# Designing a minibinder for a SUKH-4 family immunity protein

The target is a SUKH-4 family immunity protein from Micromonospora.

Target sequence: MNADQFAAVAFLQRWDAESVTRWSSHQEAVIRHKRARAFLLQQGLPRRSLLFEAAEPTGRTQIRRGQVCVLLGSYDEGEQFFLDVERGQVLFGAEGFDDAFPVNATVEMFAQCLLVSERVYPYYSADAGPPAFLSVARRLEALLAAVDPATYELVGSFWKTFVHDVSVGDFAVEDVDWWSP

Starting binder: MRRLSPLFFILIVRMRREYRRLRRNGDRDGARELRRLFSDLLDFLDDVDDDDDDYDDKVEEYWDYYYSFRRRRRR

A model of the two together, with the target as the first chain:
């Protein structure tokens, strides 16, 4: 089984049909990028994960730095993920700002990066210190960069900053309280 | 609309999230310290020129402050 076949099987096993949000035919019409549209219609994104909660698809667009986008979901109330409807890339933005920064070149890669981040979690043992933080961060970096190396290496890459957060101990279980009871 | 480097944008987003967390947890001293750091960053961004040679050094400086702050408050 090659890496692409393994990733596809792992994604399906991790994101069952009741765990994803799919777009409808009316909502997906604004997505001009054919592969992104097909992915959101047929497979979808996780309804809720460590770093992502899917928004209800509305078909409404907005413009960020000249790119026509739709909201995919959020990590926290003011931190948002968007799909560029023409290019199919995933962008990160925030409430109150018009800026948008790269996350992944495709929505498929974004779903795979979400899965990677979920599979490795929890990142720290109860007694973990800085060497353990760095160790798991290096593992996450290798996995995430392999999914989308060109985007990962960009300045301000969302996944690169996420890896740095992990390297300083930022994702302990108590720090991920917005989705924990 | 002000154009931000990706790293300053992400830092601002991280600071807003952490501020909410500190307030929820009742860490008034941490929230106050972070608010001062955030205010200082916004003052810098208000004053910086588009061609300021210090910009990249300041990006690194503010990220270092933020992560040092985070390490102190995680305990």
């Amino acid at each position: 089984m090659n890496a692409d076949q393994f990733a596809a099987v792992a994604f399906l096993q991790r994101w069952d049909a009741e765990s994803v949000t799919r777009w409808s035919s009316h909502q997906e019409a604004v997505i001009r990028h054919k592969r992104a549209r097909a992915f959101l219609l047929q497979q979808g994104l996780p309804r809720r994960s460590l770093l992502f909660e899917a928004a209800e698809p509305t078909g409404r667009t907005q413009i960020r730095r000249g790119q026509v986008c739709v909201l995919l979901g959020s990590y926290d109330e003011g931190e948002q993920f968007f799909l560029d409807v023409e290019r199919g890339q995933v962008l990160f933005g925030a409430e109150g700002f018009d800026d948008a920064f790269p996350v992944n070149a495709t929505v498929e890669m974004f779903a795979q990066c979400l899965l990677v981040s979920e599979r490795v979690y929890p990142y720290y043992s109860a007694d973990a210190g800085p060497p353990a933080f760095l160790s798991v961060a290096r593992r996450l970096e290798a996995l995430l960069a392999a999914v989308d190396p060109a985007t990962y290496e960009l300045v301000g890459s969302f996944w690169k900053t996420f890896v740095h957060d992990v390297s300083v101990g930022d994702f302990a279980v108590e720090d991920v309280d917005w989705w924990s009871p | 609309m002000r154009r931000l480097s990706p790293l300053f944008f992400i830092l601002i987003v991280r600071m807003r999230r952490e501020y909410r967390r500190l307030r929820r947890n009742g860490d008034r001293d941490g929230a106050r310290e972070l608010r001062r750091l955030f205010s200082d960053l916004l003052d810098f961004l208000d004053d910086v020129d588009d061609d300021d040679d210090d910009y990249d050094d300041k990006v690194e400086e503010y990220w270092d402050y933020y992560y040092s702050f985070r390490r102190r408050r995680r305990r």

Every structure and outcome here is a computed prediction, and no affinity has been measured.

## The face of helix 1

We begin with F9L+R14Y+R17S, which scores below the starting design. All three positions lie in the binder's first helix. F9 rests against a largely aromatic target patch that includes F92, F97 and F101, while R14 and R17 form salt bridges with the target's D165 and E79. The mutations remove a ring and both charges, and the variant cannot be placed reliably on the target.

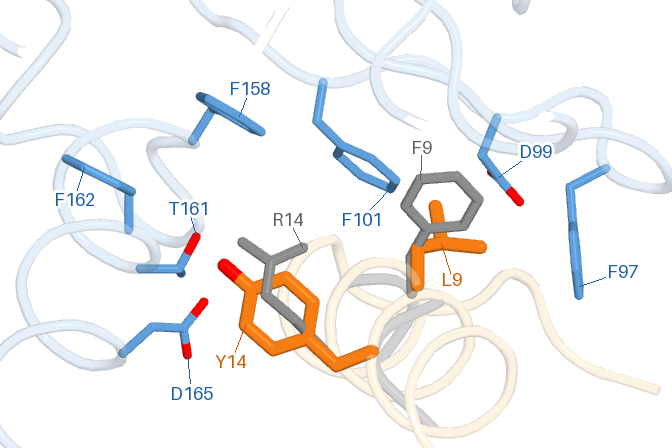
F9L and R14Y, laid onto the earlier pose near target F97, F101 and D165, with old side chains gray, new ones orange and target residues blue. Only one of the repeated predictions is pictured each time, with dashes for its possible hydrogen bonds; the discussion ignores those that don't recur across predictions.

Next, F9S+I10H+R17Y is predicted to weaken binding. Serine offers the aromatic patch little nonpolar surface, histidine puts a polar ring where I10 touches target T161, and tyrosine cannot reproduce the salt bridge to E79. No dependable pose emerges, and any of the three could be responsible.

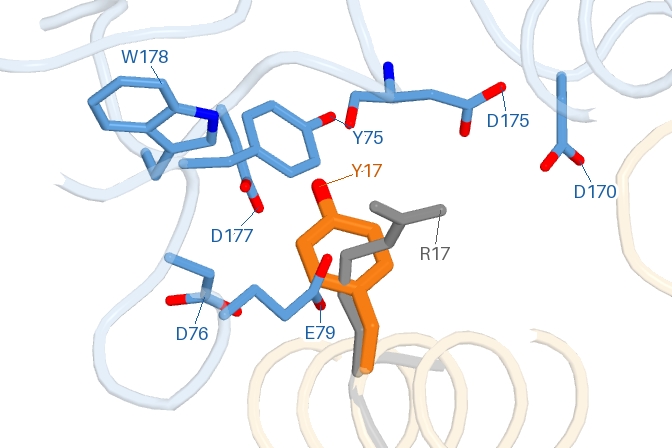
R17Y, laid onto the earlier pose near target Y75, D76 and E79.

R2E, in the binder's opening loop, scores level with the start and is not kept. Arginine only grazes target D99, and glutamate only grazes target R65, so the charge reversal has little to act on. Far away, binder R74 gains a salt bridge to target D170, without net benefit.

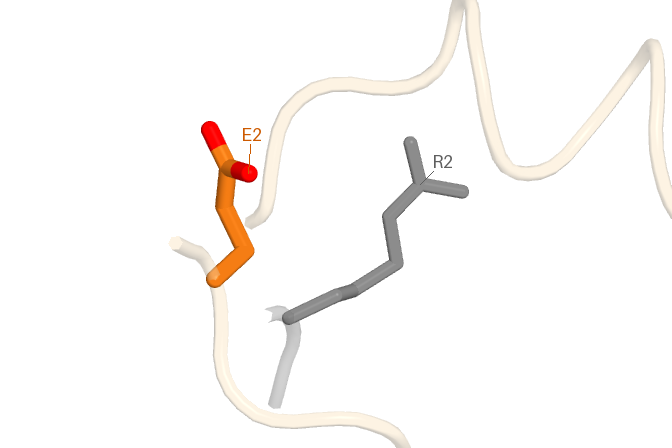
R2E, with the old binder laid onto the new pose and no target residue near enough to draw.

With R14V, the modelled interaction gets weaker and the pose becomes uncertain. This single mutation shows that position 14 matters. Arginine lies against target D165 and pairs with its charge, and a short, neutral valine probably lacks both the reach and the chemistry.

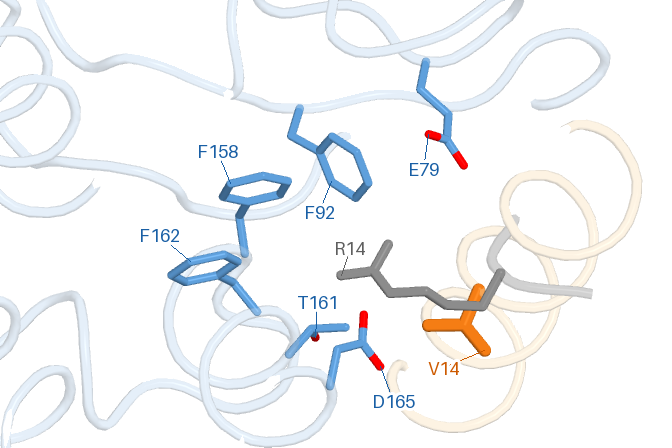
R14V, near target F158, T161 and D165.

S5Y+V13N+R17F is expected to be a weaker binder. Binder S5 only brushes target F101, but V13 sits against target E79 and F92, and R17 contacts Y75 while pairing with E79. A polar group at 13 or the lost charge at 17 could explain the failure to dock convincingly, as could the added bulk at 5.

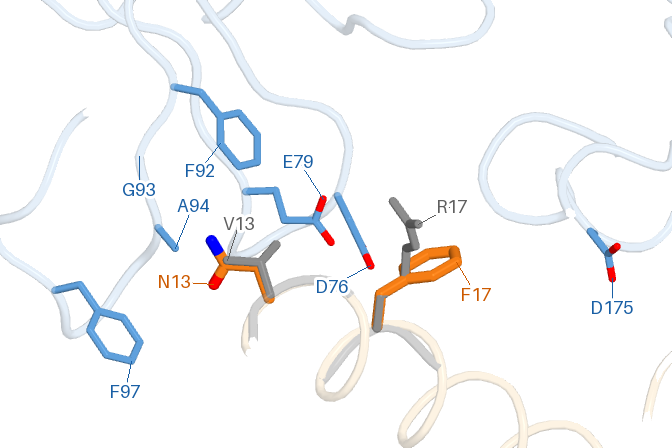
R17F and V13N, laid onto the earlier pose near target D76, E79 and F92.

V13T on its own also scores below the start, with no trustworthy pose. Threonine has nearly the shape of valine but swaps a methyl for a hydroxyl. That suggests the spot against target F92 needs nonpolar surface as well as the right size.

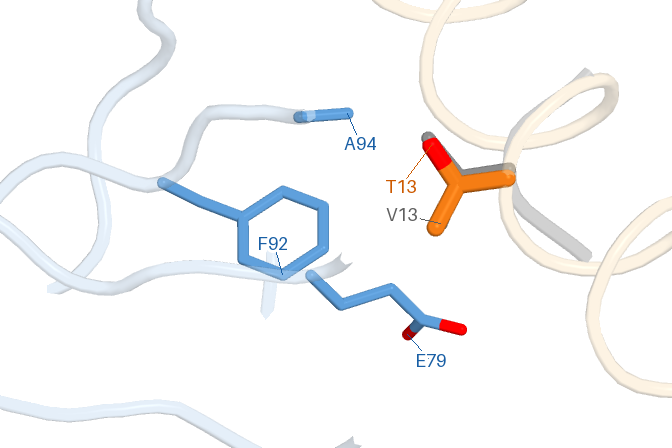
V13T, laid onto the earlier pose near target E79, F92 and A94.

V13D+R71K is predicted to be damaging, and the binder again finds no settled position. R71, in helix 3, has no lasting target contact. Aspartate at 13 is the likelier cause, since it would put a negative charge beside target E79 and against the ring of F92.

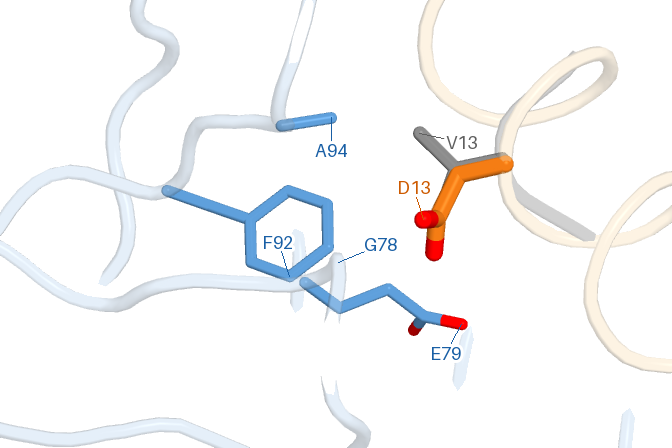
V13D, laid onto the earlier pose near target E79, F92 and A94.

## Helix 3 and the acidic surface

For R21Q+Y67H+R70E, the modelled interaction gets weaker. Binder R21 hardly reaches target D175, whereas in helix 3, Y67 leans on target H164 and R70 pairs with target D170. Glutamate at 70 could turn that attraction into repulsion, but with three mutations and no reliable structure, this remains a guess.

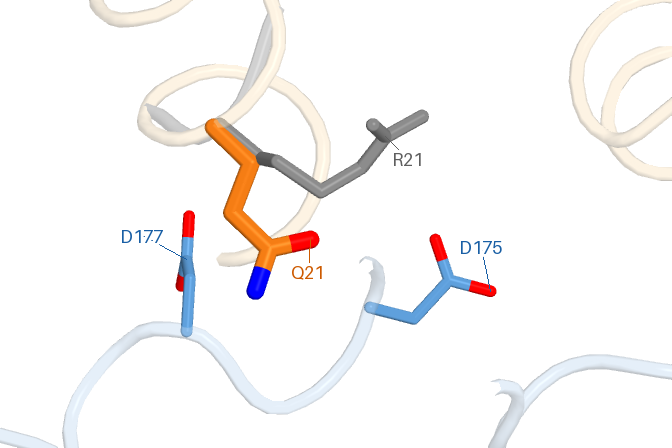
R21Q, laid onto the earlier pose near target D175 and D177.

R14M+R70H+R74P scores below the start and leaves the pose unresolved. It removes the arginines that pair with target D165 and D170, and puts proline in the binder's tail, where R74 has no stable contact. Methionine is long but neutral, so the result is consistent with a need for charge at 14, without isolating it.

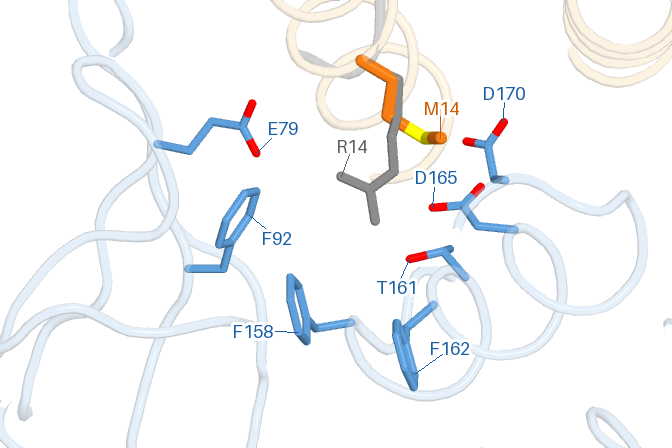
R14M, laid onto the earlier pose near target T161, D165 and D170.

## Along helix 1 and the opening loop

L7S+R21H scores far above the start and becomes the running best. L7 had rested on target V155, while serine only skims G156. At the other end of the helix, H21 trades a faint contact with target D175 for packing and a hydrogen bond with D76. Binder R20 and R24 gain salt bridges to target E77, and V13 reaches target A94, although L4 leaves target F97. The helix may be seating better, but we cannot divide the credit between the mutations.

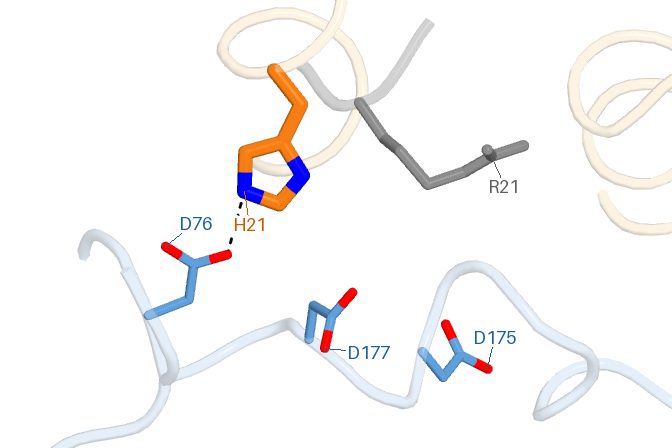
R21H, near target D76, D175 and D177.

On this new background, R3N is predicted to be tolerated, with no real gain, and is not carried forward. Asparagine removes a positive charge close to target R65, but also gives up the packing against it, and binder R20 loses its bridge to target E77. These effects may cancel.

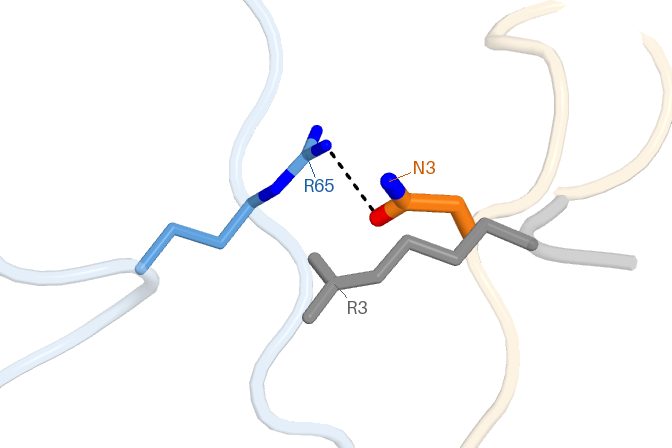
R3N, beside target R65.

I10Y is predicted to strengthen binding, and it joins the running best. Isoleucine contacts target F92, F158 and T161. Tyrosine keeps F92 and F158, extends to F101 and S157, and hydrogen-bonds to the backbone of P102. A larger ring with a polar tip seems to suit this aromatic site. The pose also shifts, bringing binder R14 against target T161 and D165 while costing the bridge from R24 to target E77.

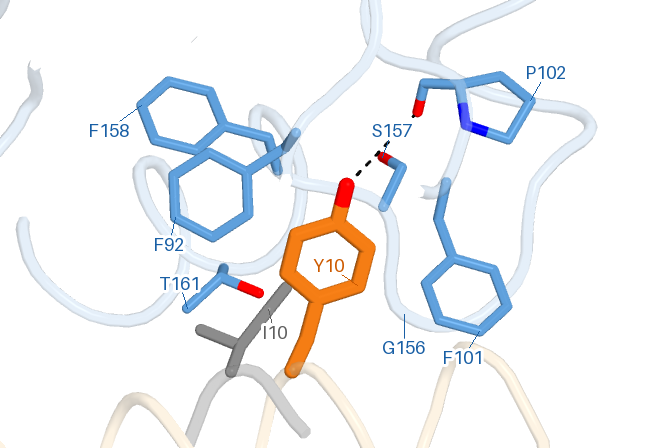
I10Y, among target F92, F101, P102 and F158.

## Helix 3 and the aromatic site

P6A+Y67F scores below the running best. Alanine keeps proline's contact with target F101. F67 still meets target H164 but lacks the hydroxyl that bonded to D165. Binder W63 also loses H164, and binder E18 comes near the like-charged target D170. Any of these changes might contribute.

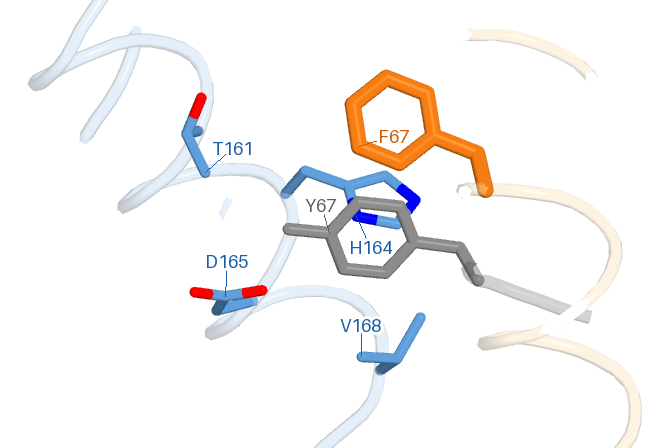
Y67F, near target H164, D165 and V168.

D50P+R70K is expected to be a weaker binder too. Position 50, in a binder loop, has no persistent target contact either way. K70 preserves the salt bridge to target D170 but loses arginine's packing on V168, and binder Y10 loses its bond to target P102. Charge alone may not be enough at 70, or the proline may be disturbing the binder.

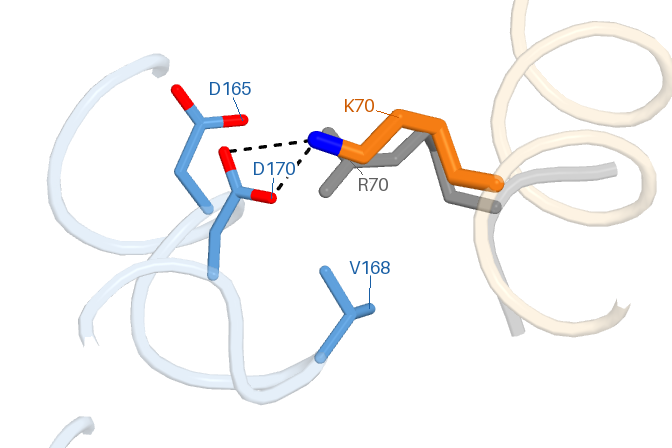
R70K, near target D165, V168 and D170.

Y10F scores far below the running best, though it removes only a hydroxyl. The ring still contacts target F92, F101 and F158, but the hydrogen bond to P102 is gone. Binder V13 loses target A94, and R14 loses its packing on target T161 and D165. The hydroxyl may therefore help position the whole helix.

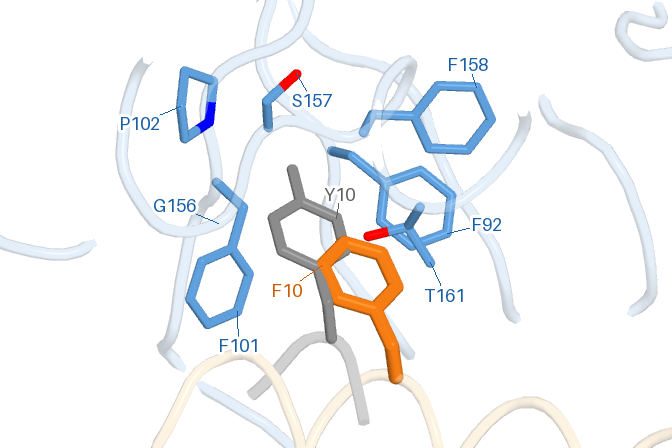
Y10F, among target F92, F101, P102 and F158.

P6A+E60Q+Y67F is predicted to be advantageous and becomes the running best. The same background scored lower with just P6A+Y67F, so E60Q makes the difference in this combination. In helix 3, E60 has no regular target contact, whereas Q60 lies against target V155, plausibly because a neutral amide sits more easily beside a nonpolar side chain. A6 adds contact with target R65, F67 with T161, and F9 with D99 and A100. Y10 loses its bond to target P102, so that particular bond is not required in every pose.

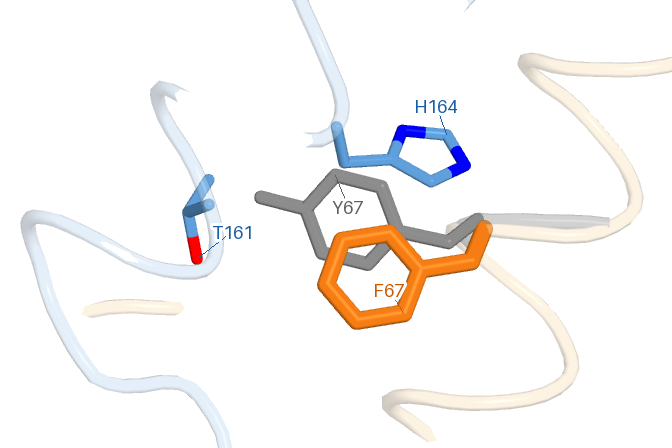
Y67F, with the old binder laid onto the new pose near target T161 and H164.

F9R is predicted to weaken binding greatly. Binder F9 nestles among target F92, G93, A94, F97, D99, A100 and F101, and with arginine there, no credible pose remains. Despite the nearby D99, a flexible, charged side chain appears to be a poor substitute for the ring.

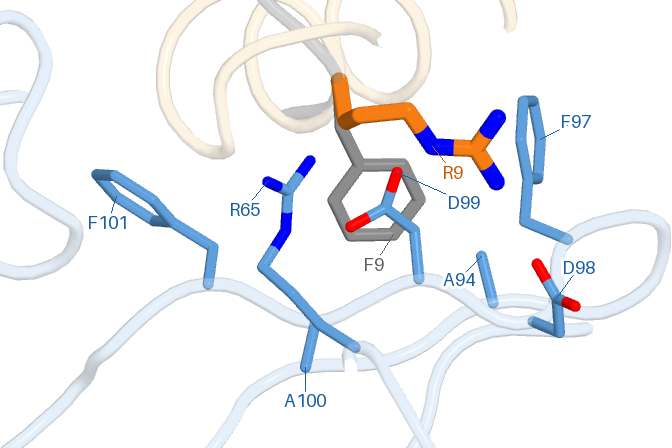
F9R, laid onto the earlier pose near target F97, D99 and F101.

## The interface as a whole

The best design carries P6A+L7S+I10Y+R21H+E60Q+Y67F. It scores far above the start, and its interface is predicted with confidence.

Final binder: MRRLSASFFYLIVRMRREYRHLRRNGDRDGARELRRLFSDLLDFLDDVDDDDDDYDDKVQEYWDYYFSFRRRRRR

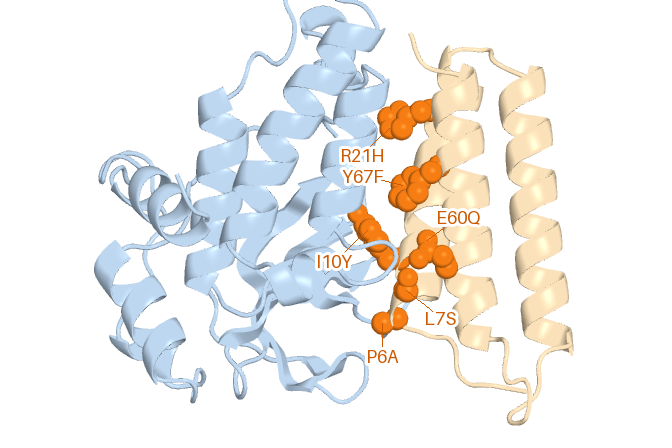
The final complex, with the target pale blue, the binder pale orange and side chains that differ from the start as orange spheres.

The predictions favor a nonpolar center on binder helix 1: phenylalanine at 9 against target F92, F97 and F101, tyrosine at 10 reaching F158, and valine at 13 against F92 and A94. Around it, they favor arginines facing the target's acidic residues, with R14 at D165, R17 at D76 and E79, and R70 at D165 and D170. Only position 14 among these is tested alone. S7 and H21 are favored as a pair, and neutral Q60 beside target V155 is favored in the company of A6 and F67.

The predictions argue against replacing the ring at 9, removing the hydroxyl at 10, making 13 polar or charged, or stripping the charge from 14. The mutations tried at binder positions 2 and 3 make little difference.